# A nanobody interface on an M1 family aminopeptidase

The surface covered by the nanobody was mostly helical, with small alanines lying among acidic side chains and a few larger residues. It belonged to an M1 family aminopeptidase from Micrococcales, and the sequence used may represent a single domain.

Target: MSPQRWADIWLNEGWATYAAHLWREHRGTTTAQAEFDAVMAVPADDEFWDVVVADPGAEHLFADAVYDRGAATLHALRTKIGDEAFFALAKQWVARHDDGTASTADFEALAEEVAGQDLGHFFDVWVRTPGKPTDW

Starting nanobody: QVQLVEYGGGSVQAGGYLRLSCVASGSSFRILLMGWYRQAPGKERELVASIISGGKTYYADSVKGRFTISRDNAKNTVYLQMNSLKPEDTAVYYCAAFPLGGGFELYWGQGTQVTVSS

Numbering runs sequentially along each chain and follows no antibody scheme. All structures and effects on binding came from calculation, not experiment. Each mutant was made from the best design so far and compared with it.

## CDR3 and CDR2 against the helices

F98K+L100I was predicted to diminish binding greatly. In the binder's CDR3, Phe98 had rested against target Arg24, Thr30 and Glu35, and binder Leu100 against target Phe48, Asp64 and Asp68. The mutant could not be placed reliably, so its contacts were unknown. Trading a ring for a positive charge near target Arg24 may have been costly, but neither replacement was tested alone.

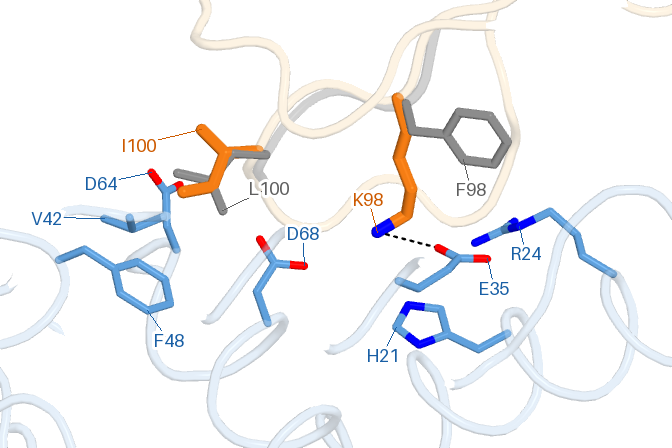
F98K+L100I near target Arg24, Glu35, Phe48 and Asp64, with old side chains gray, new ones orange and target residues blue. Dashes in these pictures mark polar contacts in a single prediction; the text counts only contacts that most of the models share.

I52K+F98H was far inferior by the score. Binder Ile52, in CDR2, had covered target Asp37, Ala38 and Ala41, and no dependable pose emerged for the mutant. Lysine may have suited the alanines poorly, while histidine offered a smaller, more polar ring than binder Phe98.

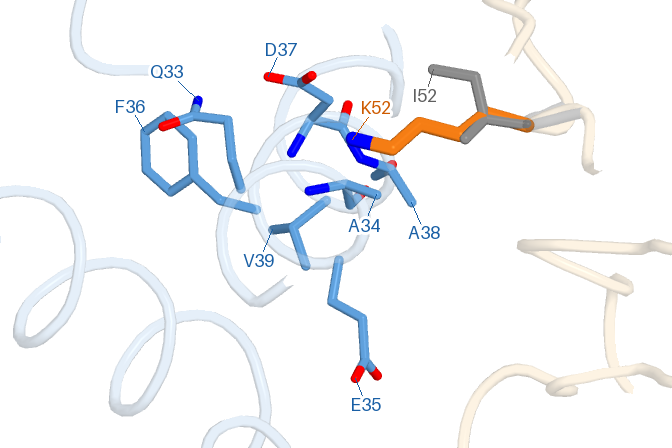
I52K laid onto the earlier pose, near target Ala34, Asp37 and Ala38.

L100F+G101T left predicted binding about the same. Binder Phe100 kept the leucine's partners and added target Val42. Binder Thr101 formed a hydrogen bond to target Asp64, whereas the glycine backbone had bonded to target Asp68. Gains and losses may have cancelled, and the starting design was retained.

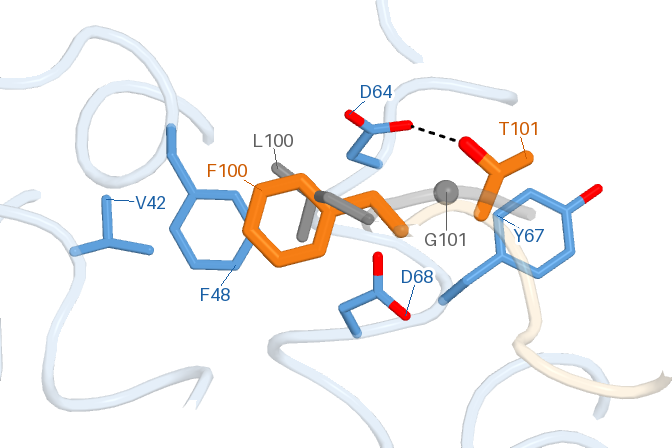
L100F+G101T beside target Val42, Phe48, Asp64 and Asp68.

With K56H+G101H, the modelled interface deteriorated sharply. Binder Lys56 had formed a salt bridge with target Asp37, which a mostly neutral histidine would reproduce poorly. A ring at binder position 101 might also have disturbed the backbone bond to target Asp68, although the mutant's placement was too uncertain to check either idea.

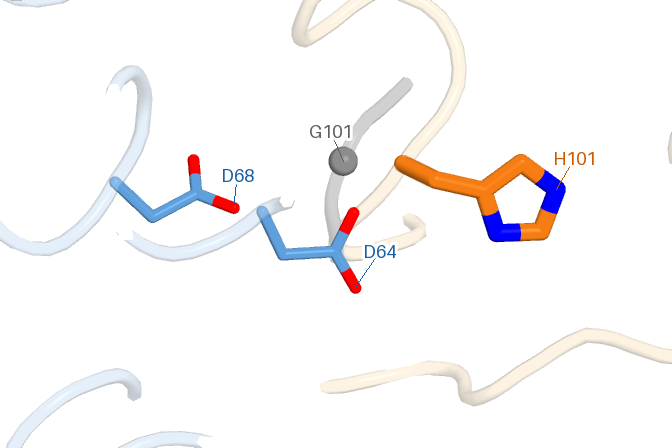
G101H laid onto the earlier pose, beside target Asp64 and Asp68.

F98Q+L100H was expected to reduce affinity. Binder Gln98 made a hydrogen bond to target Glu35 in place of the ring's broad packing, and binder His100 kept only target Asp64 among the leucine's partners. Binder Phe104 shifted from target Ala16 and Thr17 to Ala19 and Trp23, while binder Leu33 left target Ala34. The new bond apparently did not repay the lost packing.

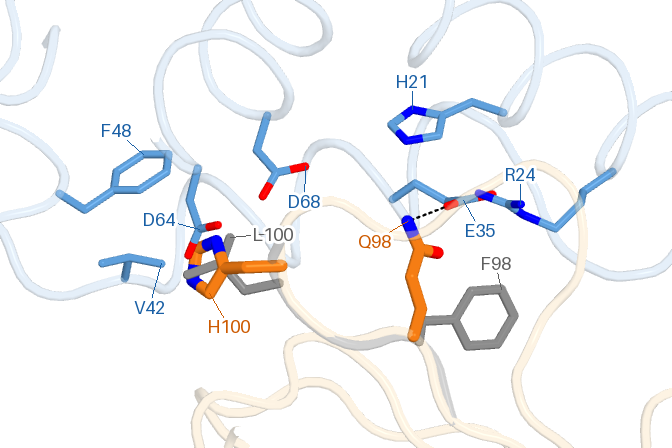
F98Q+L100H near target Arg24, Glu35 and Asp64.

Y58W+F98T made the modelled interaction much weaker. Binder Tyr58 had lain against target Ala34 and hydrogen-bonded to target Asp37. Tryptophan lacks its hydroxyl, and threonine cannot span the surface that binder Phe98 covered. Either loss could have mattered, but no trustworthy pose was obtained.

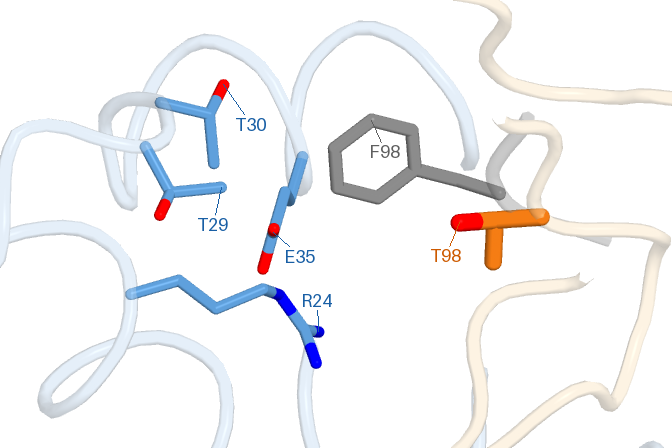
F98T among target Arg24, Thr29, Thr30 and Glu35.

## CDR1 and its neighbors

R30Y+I52Y was expected to reduce affinity severely. Binder Arg30 had paired with target Asp46 in a salt bridge that tyrosine cannot form. A large ring at binder position 52 may also have crowded the target helix at Ala38, though the model gave no reliable arrangement to inspect.

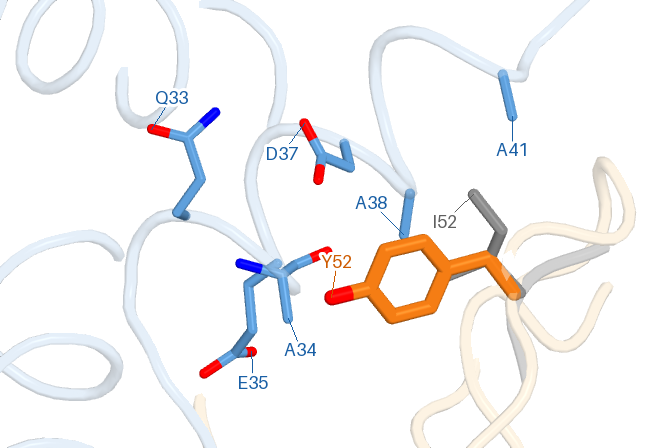
I52Y laid onto the earlier pose, beside target Asp37, Ala38 and Ala41.

By the score, L32I+L33P was greatly inferior, and the starting sequence remained the best design so far. Binder Leu32 and Leu33 had contacted target Ala38 and Ala34, respectively; the new contacts could not be established. Isoleucine branches close to the backbone and proline restricts it, so the pair may have reshaped CDR1.

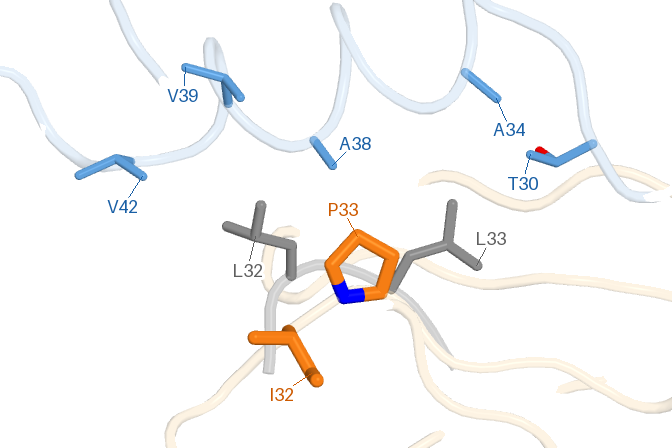
L32I+L33P laid onto the earlier pose, near target Ala34 and Ala38.

## The CDR2 edge and the CDR3 loop

S53F+L100N was predicted to boost binding and was carried forward. Binder Asn100 exchanged the leucine's packing for a hydrogen bond to target Asp64, while binder residue 53 only grazed target Ala41 before and after. A polar group plausibly suited the acidic patch. Binder Phe104 and Leu33 changed contacts just as in the inferior F98Q+L100H, so those shifts alone did not explain the gain.

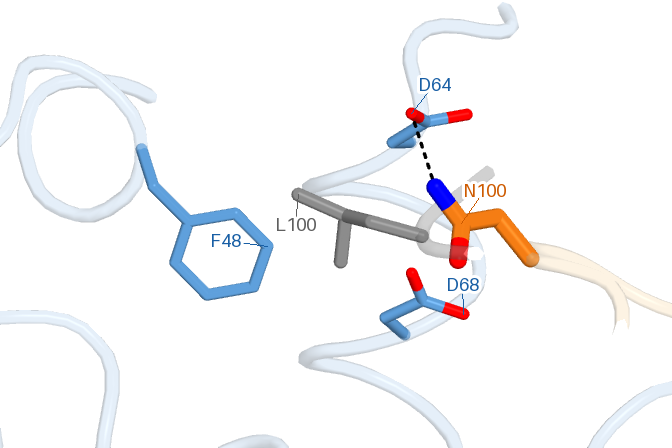
L100N beside target Phe48, Asp64 and Asp68.

With I52T+F53S, the modelled interface improved, giving a new best design so far. Binder Thr52 kept the isoleucine's contact with target Ala38 but, in this model, not with target Asp37, against which binder Lys56 now packed. The restored binder Ser53 remained peripheral. The smaller threonine may have made room for the lysine, although its effect was not separated from removal of the ring.

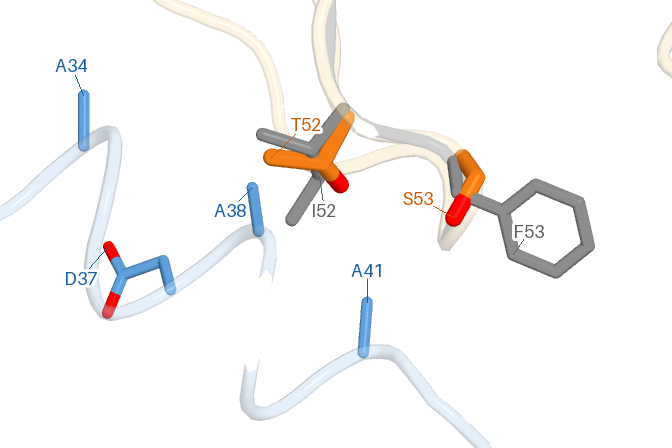
I52T+F53S near target Asp37, Ala38 and Ala41.

F98R+F104R greatly weakened the modelled interaction. Binder Arg98 gained a salt bridge to target Glu35 but brought its charge close to target Arg24. Binder Arg104 kept the backbone bond to that arginine, yet lay against target Thr17 instead of Ala19, Ala20 and Trp23. Elsewhere, binder Leu32 lost target Ala38 and Val39. Repulsion and lost nonpolar packing probably outweighed the new ion pair.

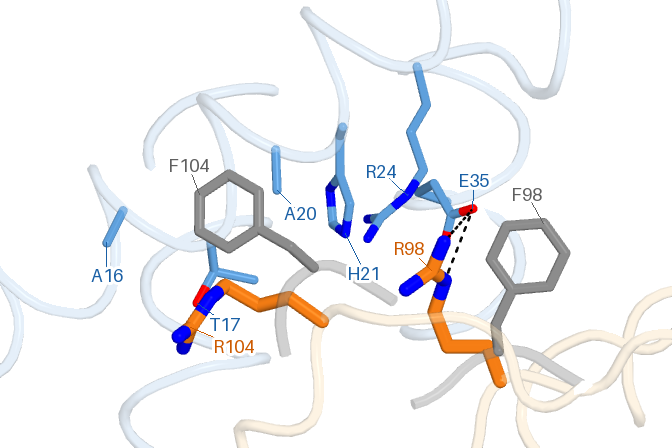
F98R+F104R near target Thr17, Ala20, Arg24 and Glu35, with the old binder laid onto the new pose.

N100R+G102Q was expected to enhance affinity, and both replacements were kept. In the preceding best design, binder Asn100 had only brushed target Asp64 and Asp68; arginine formed salt bridges with both. Binder Gln102 rested on target Ala16, whereas the glycine had made a backbone hydrogen bond to target Thr17. Charge complementarity offered a likely explanation, but the glutamine may have contributed too.

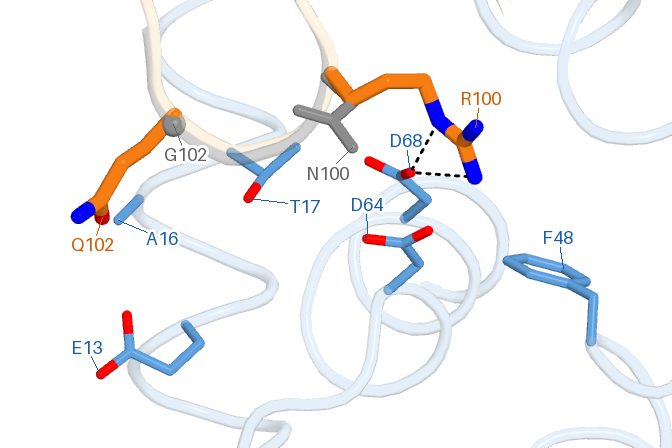
N100R+G102Q near target Ala16, Thr17, Asp64 and Asp68.

## CDR1 and CDR2 around target Ala38

L32I+L33I was predicted to diminish binding sharply. In the best design so far, binder Leu32 touched target Ala38 and Val42, and binder Leu33 touched target Glu35. The mutant had no convincing pose. Because the two amino acids are isomers, the result suggested that shape mattered at one or both positions.

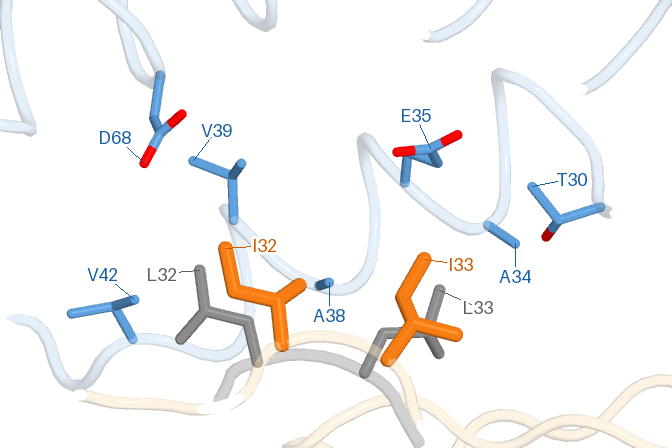
L32I+L33I near target Glu35, Ala38 and Val42.

T52I+S53R proved far inferior by the score. Binder residue 52 contacted target Asp37 and Ala38 in both models of this comparison, and binder Arg53 found no stable partner where serine had grazed target Ala41. These local contacts did not explain the loss. Binder Arg30, however, switched its salt bridge from target Asp46 to Asp64, hinting at a wider rearrangement.

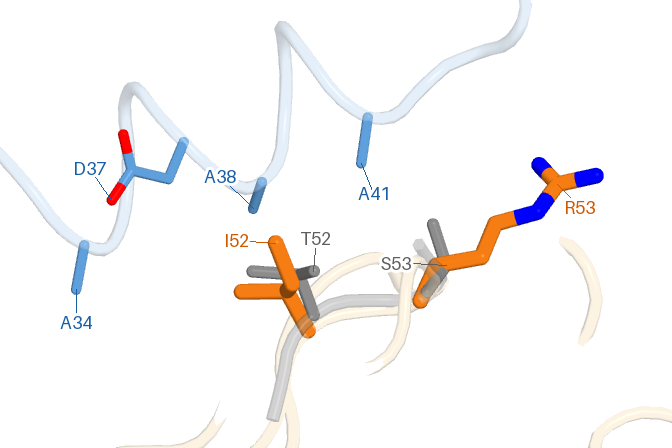
T52I+S53R beside target Asp37, Ala38 and Ala41.

After L32K+Y58R, the modelled interface deteriorated severely. Lysine put a charge where binder Leu32 had met the nonpolar target Ala38 and Val42, while arginine removed the binder Tyr58 ring and hydroxyl that had engaged target Ala34 and Asp37. Both were plausible penalties, but the mutant could not be positioned with confidence.

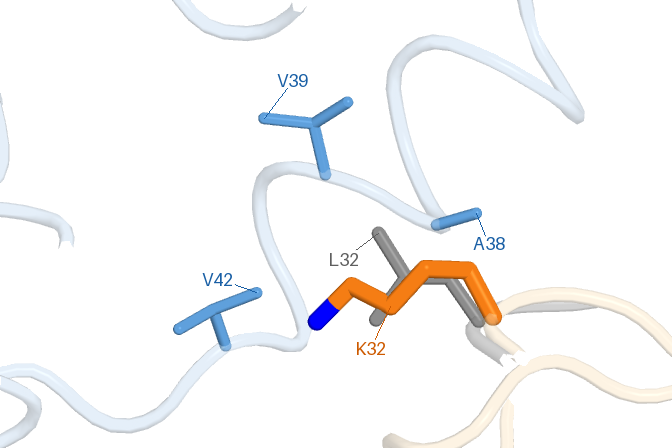
L32K laid onto the earlier pose, beside target Ala38, Val39 and Val42.

## The whole interface

The best design overall carried I52T+L100R+G102Q relative to the start. It was far superior to the starting nanobody by the score, and its interface was predicted with confidence.

Final nanobody: QVQLVEYGGGSVQAGGYLRLSCVASGSSFRILLMGWYRQAPGKERELVASITSGGKTYYADSVKGRFTISRDNAKNTVYLQMNSLKPEDTAVYYCAAFPRGQGFELYWGQGTQVTVSS

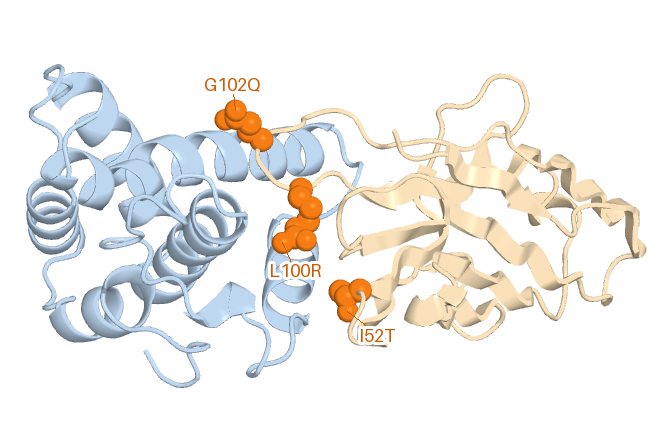
The final complex, with the target pale blue, the binder pale orange and the side chains of I52T+L100R+G102Q as orange spheres.

The predictions favored positive binder residues facing the target's acids: Arg30 at target Asp46, Lys56 at target Asp37, and Arg100 at target Asp64 and Asp68. They also favored keeping the binder's aromatic side chains, with Phe98 across target Arg24, Thr30 and Glu35, Phe104 on target Ala20 and Trp23, and Tyr58 bonded to target Asp37. Along the helix bearing target Ala38, the preferred binder had leucines at 32 and 33 and small residues at 52 and 53. Binder Gln102 met target Ala16, the CDR3 backbone bonded to target Arg24 and Asp68, and binder Tyr37, never varied, held target Thr29.

The predictions disfavored mutants that replaced Phe98 or the CDR1 leucines of the binder, removed its salt bridges, or put positive charge beside target Arg24 or on nonpolar patches. Because replacements came in pairs, these preferences were firmer for the combinations than for any single residue.